# Mutating an antibody Fv against a DUF2922 protein

The surface covered by the binder ran from a beta strand and the loop after it, across one face of a helix, to a second loop. It had a hydrophobic centre, with polar side chains and exposed backbone around the rim. The target was a DUF2922 domain-containing protein from Allisonella histaminiformans.

Target sequence: MAETKKLKMVFSTDANTHLNLTIPNPKEGLTLAGAREAATSMIPVLMTSKGAKAAALDRAVLVTTTEEELQ

Starting Fv: VH: QVQLVQSGPEVKKPGASVKVSCKASGYFGDIGGISWVRQAPGQGLEWLGWIMPNTGETNYAQKFQGRVTMTTDTSTSTASMELRSLRSDDTAVYYCARRLPFTIPEEPPLEISLLDPWGQGTLVTVSS VL: DIQMTQSPVSLSASVGDRVTITCRASQSIGKNLNWYQQKPGRAPKLLIYYASLPRTGGPSRFSGRGSETEFSLTISSLQPEDFATYYCQQTNKYPTTFGQGTKLEIK

Structure prediction before any mutation:
């Protein structure tokens, strides 16, 4: 059974919009506190294509995908 | 804020090995990875590879395959790069940088990978 | 490997000038291109990612554009702190590769 994890993040912007992104291979056992620290490290980089700047993390979701080969 | 602080300069003879360390202050290892890039005197930038602390996965440039080993120690927030069988043309400043891969789910999805921030660099001099 | 060719290799300009630096890829890379600024004795700093997206906190006078094989970085009004070497980087295929750099000098 193969298992992969992704971290979805939703940021609010300074234009009252949202920026969604996903990050591959988050730390095993990542907590909300850890996700908030990661988000804080990203905010200085993130901007939408329309020039809105990321301001705060609204949501963080750990998405687990499992694949099982049928026999 | 993330800051990357590298070990001090090294002087080595041909045939020796060097290990350069890169310590992160603040955030390390929950997402993203560490890339290593070098710059020979008066020259441009050359990528050596990256490591993902969360999985231990590495990806080395073929030019350095067999000579380079990258490791991390999450308990000390430290990444290390070892380059073996040194030659005089390995003389360079070696940088670590945070590799941040992410996808923006537009149509089509934007697949992004960038280096930010960078360490201050470590001069490695290889001379007889 | 994907070869990245920058032009010009160097140029001189005055404070207040508008300058454009170009970067050409040996094969299509979509928009998988970043721009970095490096001052002497300093580490590179990210300016632009994904061809045109500015790093937050960077000066607004820097803009990037292009896709596939042709890219440019434009500085709309040069400031004294902009005199540096600029590198493009493709992230489309391993090994990720950099252009040879464009040195921007004061006239």
């Amino acid at each position: 059974m193969a298992e992969t994890k992704k971290l979805k993040m939703v940021f609010s912007t300074d234009a009252n919009t949202h920026l969604n992104l996903t990050i591959p291979n988050p730390k095993e056992g990542l907590t909300l506190a850890g996700a908030r620290e990661a988000a804080t490290s990203m905010i200085p980089v993130l901007m939408t294509s329309k020039g809105a700047k990321a301001a705060a993390l609204d949501r963080a979701v750990l998405v687990t995908t499992t694949e099982e080969e049928l026999q | 804020q993330v800051q990357l602080v590298q070990s001090g300069p090294e002087v080595k003879k041909p045939g020796a090995s060097v290990k350069v360390s890169c310590k992160a202050s603040g955030y390390f290892g929950d997402i993203g990875g560490i890339s290593w890039v070098r710059q020979a005197p008066g020259q441009g930038l050359e990528w050596l590879g990256w490591i993902m602390p969360n999985t231990g996965e590495t990806n080395y440039a073929q030019k350095f395959q067999g000579r380079v080993t990258m490791t991390t120690d999450t308990s000390t927030s430290t990444a290390s790069m070892e380059l073996r069988s040194l030659r005089s043309d390995d003389t360079a400043v070696y940088y670590c940088a945070r590799r941040l891969p992410f996808t923006i789910p537009e149509e089509p999805p934007l697949e992004i990978s960038l280096l930010d921030p960078w360490g201050q660099g470590t001069l490695v001099t290889v001379s007889s | 490997d994907i070869q990245m060719t920058q032009s010009p290799v160097s140029l001189s300009a005055s404070v207040g000038d508008r300058v454009t630096i170009t970067c050409r890829a040996s094969q299509s890379i979509g928009k998988n291109l970043n721009w970095y600024q490096q001052k002497p004795g300093r580490a590179p700093k990210l300016l632009i990612y994904y061809a045109s997206l500015p790093r937050t906190g960077g000066p607004s006078r820097f803009s990037g554009r292009g896709s596939e094989t042709e890219f440019s970085l434009t500085i709309s009004s040069l400031q004294p702190e902009d005199f540096a070497t600029y590198y493009c980087q493709q992230t489309n295929k391993y090994p990720t590769t950099f252009g040879q750099g464009t040195k921007l000098e004061i006239k």

Structures and outcomes alike were computed rather than measured, with each effect read from a comparison of predicted interfaces. Every round mutated the incumbent, the best design up to that point. Binder residues are marked heavy or light, all others belong to the target, and numbering is sequential along each chain.

## Round 1: heavy I31V

With heavy I31V, the binder's predicted hold on the target was about unchanged. In CDR-H1, isoleucine had touched target Ile23, Ala38 and Met42. The shorter valine lost Met42, and heavy Tyr27 lost Ser41, apparently at little cost. The incumbent stayed.

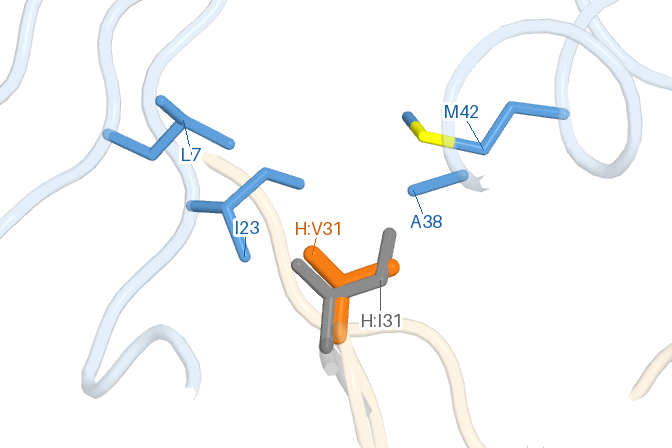
Heavy I31V, with the old side chain in gray, the new one in orange, and target Ile23, Ala38 and Met42 in blue. The close-ups each come from a single predicted structure, whose polar contacts are dashed; some don't hold up in repeat predictions, and the text doesn't count them.

## Round 2: heavy F102L

Heavy F102L produced far weaker predicted binding. The CDR-H3 phenylalanine had rested against target Leu21 and Leu46, whereas the variant could not be placed reliably. Hydrophobicity alone seemed insufficient here, and the ring was kept.

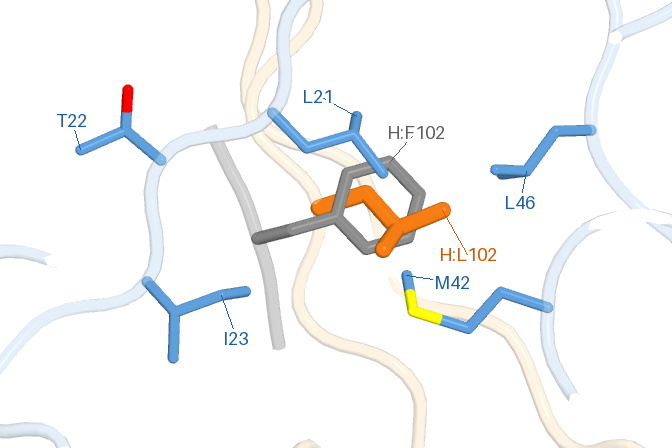
Heavy F102L near target Leu21, Met42 and Leu46.

## Round 3: heavy D30A

Given heavy D30A, the binder was expected to bind the target better. The CDR-H1 aspartate had touched target Leu30 and formed a salt bridge with Lys27, but it also lay near the negative Glu37. Alanine kept only the backbone hydrogen bond to Lys27, so relief of repulsion may have outweighed the lost contacts. This variant became the incumbent.

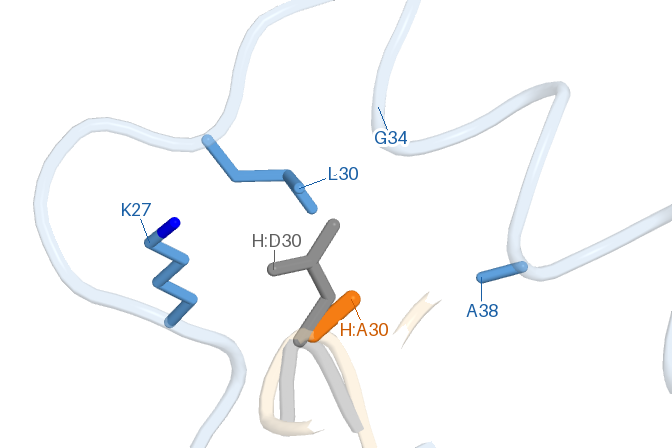
Heavy D30A near target Lys27 and Leu30.

## Round 4: heavy R98N

The modelled interaction of the heavy R98N variant lost much strength against the incumbent. The CDR-H3 arginine had hydrogen-bonded to both the backbone and side chain of target Ser41. Asparagine was probably too short to do so, though the variant's position was too uncertain to tell. Arginine stayed.

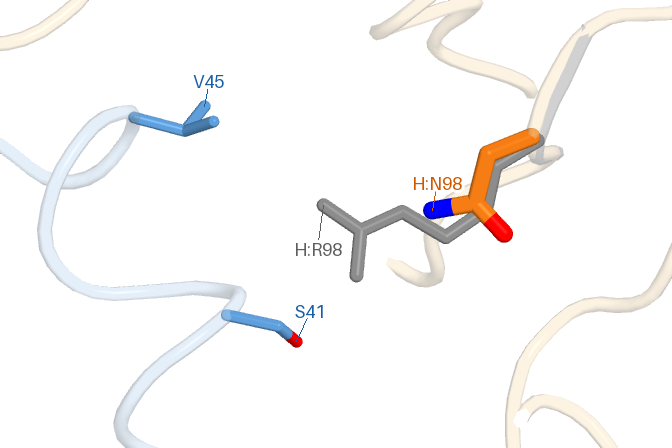
Heavy R98N laid onto the earlier design's pose, beside target Ser41 and Val45.

## Round 5: light Y49K

With light Y49K, the computed hold loosened sharply. This framework tyrosine had lain against target Val45 and hydrogen-bonded to the Met47 backbone. The lysine variant yielded no trustworthy arrangement, perhaps because a charge was costly beside these hydrophobic residues, and it was dropped.

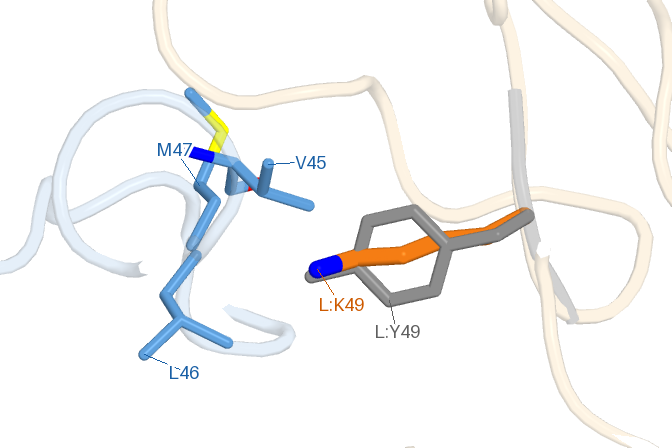
Light Y49K laid onto the earlier design's pose, beside target Val45, Leu46 and Met47.

## Round 6: heavy T103Y

What heavy T103Y produced was far weaker predicted binding. Tyrosine preserved this CDR-H3 position's backbone hydrogen bond with target Thr22 and added packing against Thr22 and Pro24. The contacts did not explain the loss, and threonine was retained.

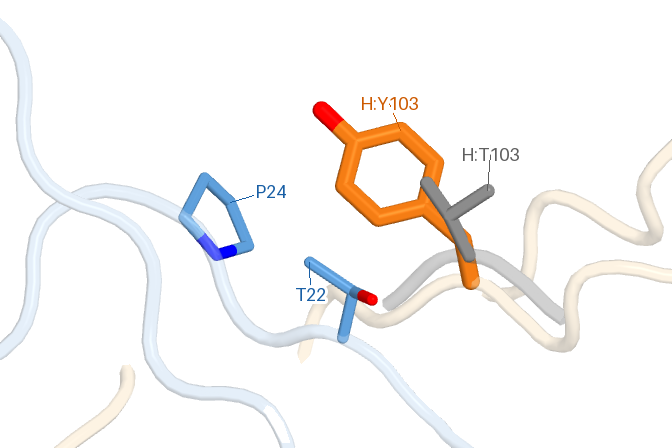
Heavy T103Y near target Thr22 and Pro24.

## Round 7: heavy G56R/heavy P101N/light L53R

Given heavy G56R/heavy P101N/light L53R, the binder was predicted to bind far better. In CDR-L2, light Arg53 exchanged leucine's contact with target Ser49 for a hydrogen bond to the Met47 backbone. In CDR-H3, heavy Asn101 only grazed Ile23 and Pro24, where proline had packed against Pro24, and heavy Leu100 eased away from Met42. Heavy position 56, in CDR-H2, made no lasting contact before or after.

Arginine is a good donor to exposed backbone carbonyls, but no mutation was tested alone, so none could be credited. All three entered the incumbent.

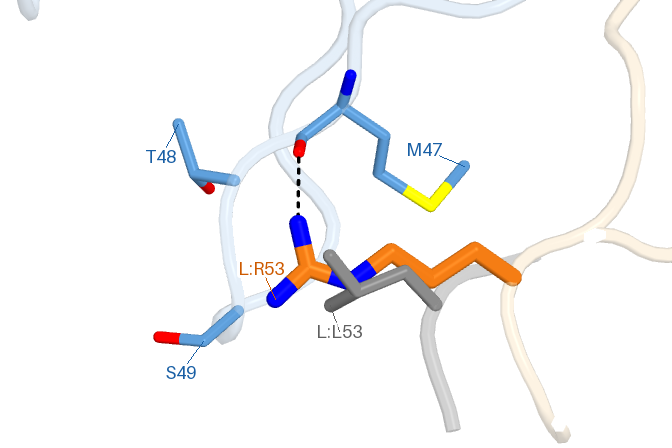
Light L53R near target Met47, Thr48 and Ser49.

## Round 8: heavy L100V

The heavy L100V variant's computed interaction fell far below the incumbent's. Leucine had only brushed target Met42 and Val45, and valine brushed Met42 alone. Elsewhere, heavy Glu106 gained contact with Ser49, but the backbone bonds from heavy Ala30 to Lys27 and heavy Thr103 to Thr22 disappeared. Branching close to the backbone may have shifted CDR-H3 and the binder's seating. Leucine stayed.

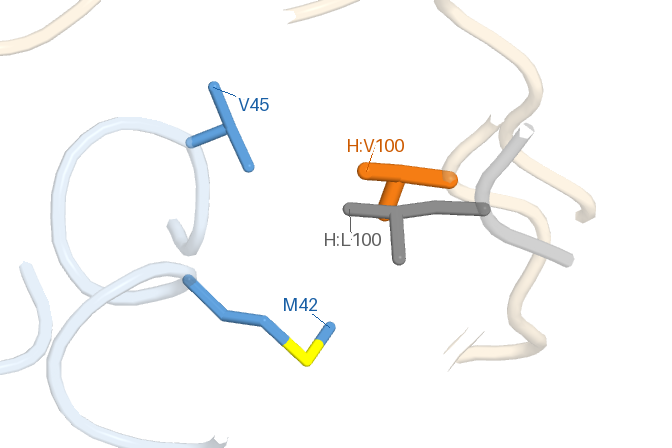
Heavy L100V near target Met42 and Val45.

## Round 9: heavy F102S

With heavy F102S, the predicted hold loosened greatly. Phenylalanine by now contacted target Leu21, Met42, Val45 and Leu46, a patch that a small polar serine presumably could not cover. The variant had no dependable placement and was discarded.

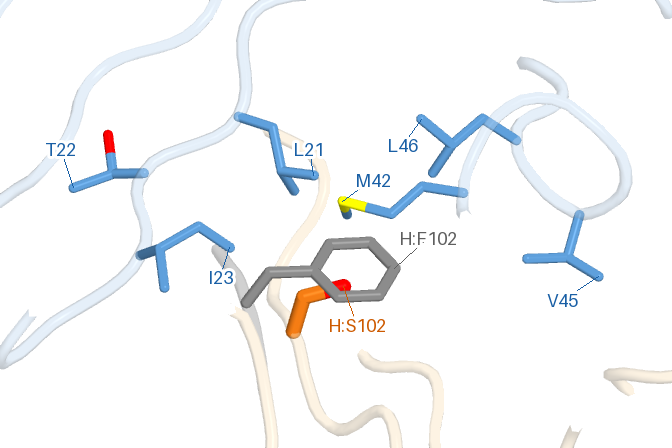
Heavy F102S among target Leu21, Met42, Val45 and Leu46.

## Round 10: heavy A30Y

Heavy A30Y produced weaker modelled binding. Tyrosine kept the backbone bond to target Lys27 and added contacts with Leu30 and Gly34. Since alanine outperformed both aspartate and tyrosine, the site seemed to suit a small neutral residue, and alanine remained.

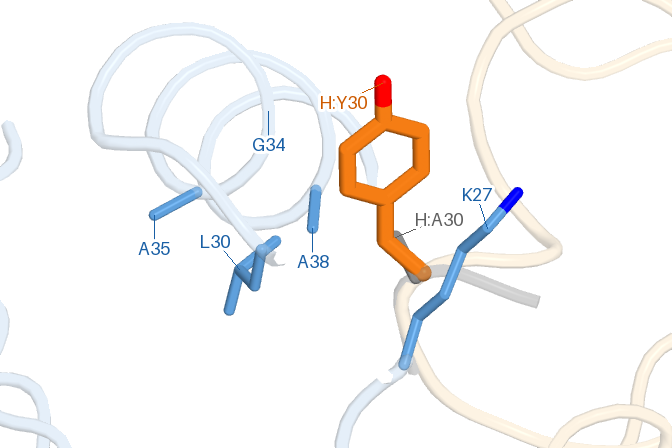
Heavy A30Y near target Lys27, Leu30 and Gly34.

## Round 11: heavy N54S/T103V/E106I

Given heavy N54S/T103V/E106I, the binder was expected to bind far worse. In CDR-H2, heavy Ser54 still bonded to the target Asn25 backbone but lacked asparagine's packing against Pro26 and Lys27. Heavy Val103 kept the backbone bond with Thr22, and heavy Ile106 lost glutamate's faint contact with Ser49. Reduced packing or the loss of polar groups in CDR-H3 could have been responsible, but the effects were inseparable. None was carried forward.

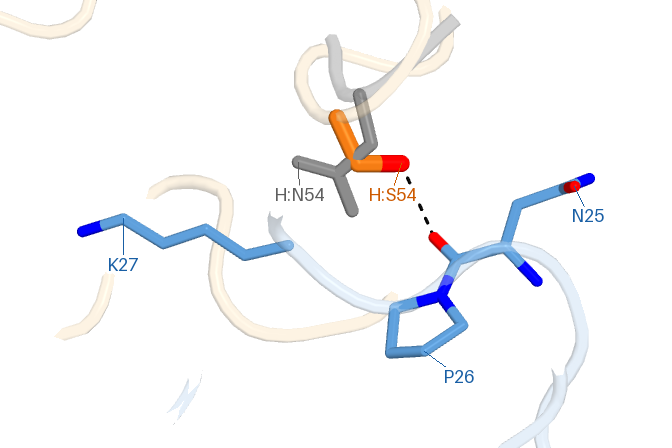
Heavy N54S near target Asn25, Pro26 and Lys27.

## Round 12: heavy F102L

Retried on the current incumbent, heavy F102L lost predicted interaction strength. Leucine merely skimmed target Leu21, Met42, Val45 and Leu46, where the ring had packed. Heavy Ala30 and heavy Thr103 lost their backbone bonds and heavy Asn54 lost Pro26, although heavy Glu106 engaged Ser49. The ring appeared to help seat the wider interface, and it was kept.

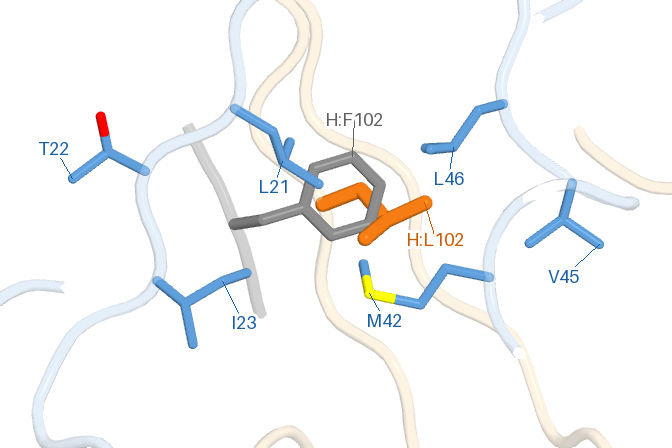
Heavy F102L among target Leu21, Met42, Val45 and Leu46.

## Round 13: light Y49M

With light Y49M, the modelled hold was essentially unchanged. Methionine still lay against target Val45 but gave up tyrosine's hydrogen bond, at this stage to the Val45 backbone, while light Arg53 gained contact with Ser49. Together with the lysine result, this suggested that uncharged packing mattered more than the hydroxyl. The incumbent kept tyrosine.

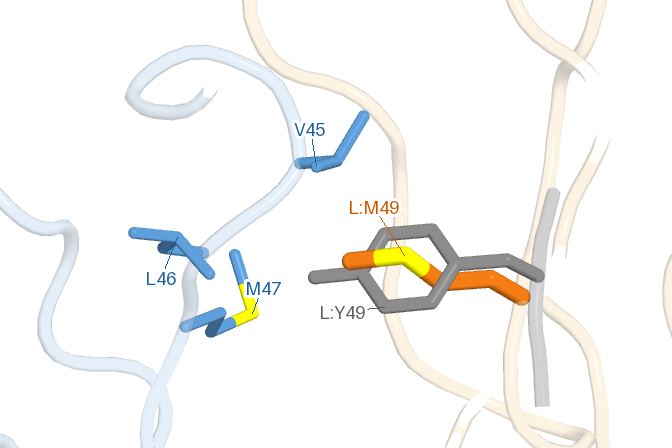
Light Y49M near target Val45, Leu46 and Met47.

## Round 14: heavy P105D

What heavy P105D produced was tighter predicted binding. The CDR-H3 proline had simply rested on target Asn20. Aspartate kept that contact, paired its backbone with that of Asn20 and hydrogen-bonded to Thr22. Heavy Leu100 also regained Met42, heavy Ile104 reached Leu19, and heavy Glu106 bonded to the Ser49 backbone. Proline lacks a backbone NH, so replacing it plausibly let the loop pair further along the target strand. This variant became the incumbent.

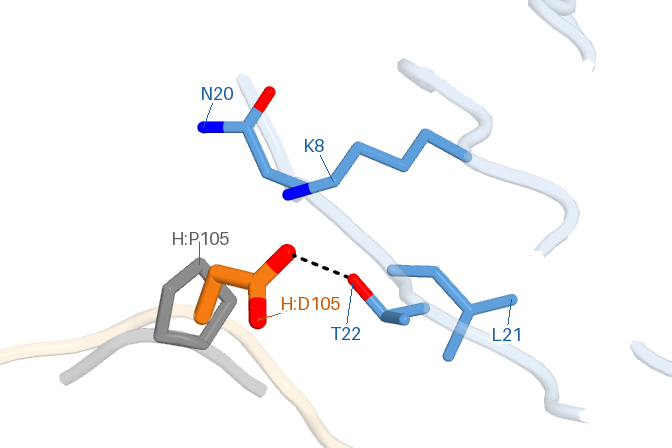
Heavy P105D near target Lys8, Asn20 and Thr22.

## Round 15: heavy G26R

Given heavy G26R, the binder was expected to bind much as before. The CDR-H1 glycine had scarcely reached target Glu37, and arginine formed a salt bridge with it. Such pairs at an interface rim often do little more than repay the cost of shedding water, which may have applied here. Glycine stayed.

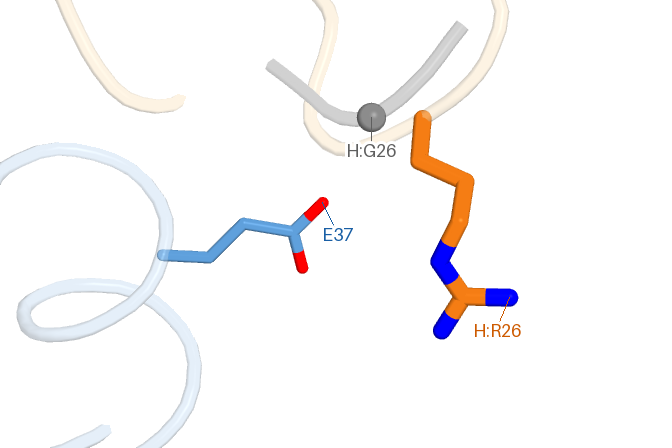
Heavy G26R near target Glu37.

## Round 16: heavy I31L

The heavy I31L variant's computed interaction lost strength against the incumbent. Leucine kept target Ile23 and Ala38 but traded Met42 for Leu7, while heavy Tyr27 gained Ala38 and heavy Asn54 lost Pro26. Valine had given up Met42 without penalty, so the likelier cause was shape: isoleucine and valine branch at the beta carbon, and leucine does not. Isoleucine was retained.

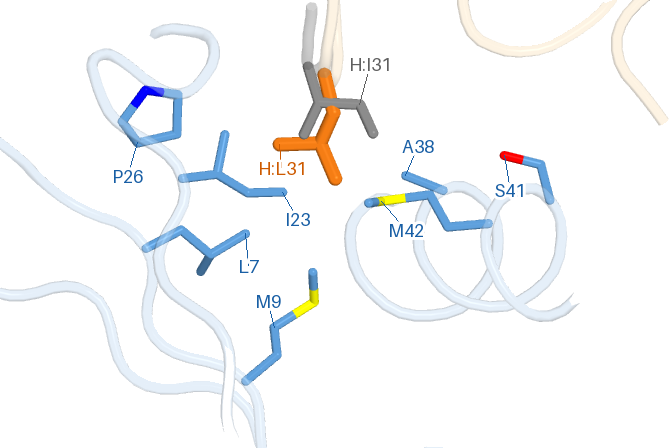
Heavy I31L among target Leu7, Ile23, Ala38 and Met42.

## The final design: heavy D30A/G56R/P101N/P105D and light L53R

The best design was the round 14 variant, which was predicted to bind far better than the starting Fv and had a confidently modelled interface.

Final Fv: VH: QVQLVQSGPEVKKPGASVKVSCKASGYFGAIGGISWVRQAPGQGLEWLGWIMPNTRETNYAQKFQGRVTMTTDTSTSTASMELRSLRSDDTAVYYCARRLNFTIDEEPPLEISLLDPWGQGTLVTVSS VL: DIQMTQSPVSLSASVGDRVTITCRASQSIGKNLNWYQQKPGRAPKLLIYYASRPRTGGPSRFSGRGSETEFSLTISSLQPEDFATYYCQQTNKYPTTFGQGTKLEIK

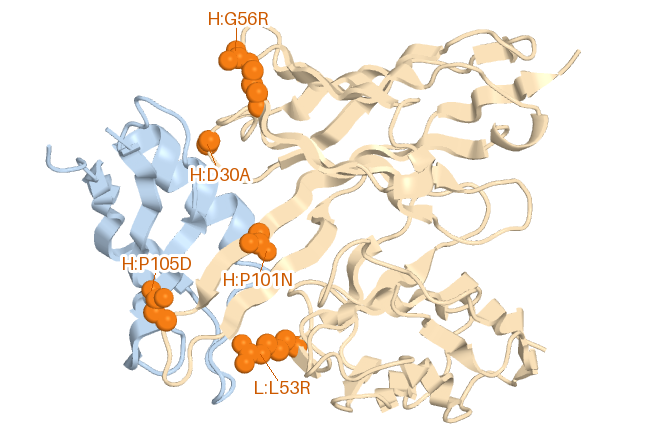
The final complex, with the target in pale blue, the binder in pale orange and the side chains that differ from the start as orange spheres.

## What the predictions favored

At the hydrophobic centre, the predictions favored phenylalanine at heavy 102 against target Leu21, Met42, Val45 and Leu46. Around it they preferred leucine at heavy 100, a beta-branched hydrophobic residue at heavy 31, and an uncharged side chain, tyrosine or methionine, at light 49.

At the rim, they favored hydrogen bonds to the target's backbone: a long arginine at heavy 98 for Ser41, a small alanine at heavy 30 for Lys27, and heavy Thr103 and heavy Asp105 along the strand at Thr22 and Asn20. Heavy Asn54 and light Arg53 fitted this pattern, although both positions were changed only alongside others.

The changes to avoid, on these predictions, were shrinking heavy 98, 100 or 102, placing lysine at light 49 or leucine at heavy 31, and putting a bulky ring at heavy 30 or 103. Added contacts were a poor guide by themselves, since neither those rings nor a salt bridge to target Glu37 improved predicted binding.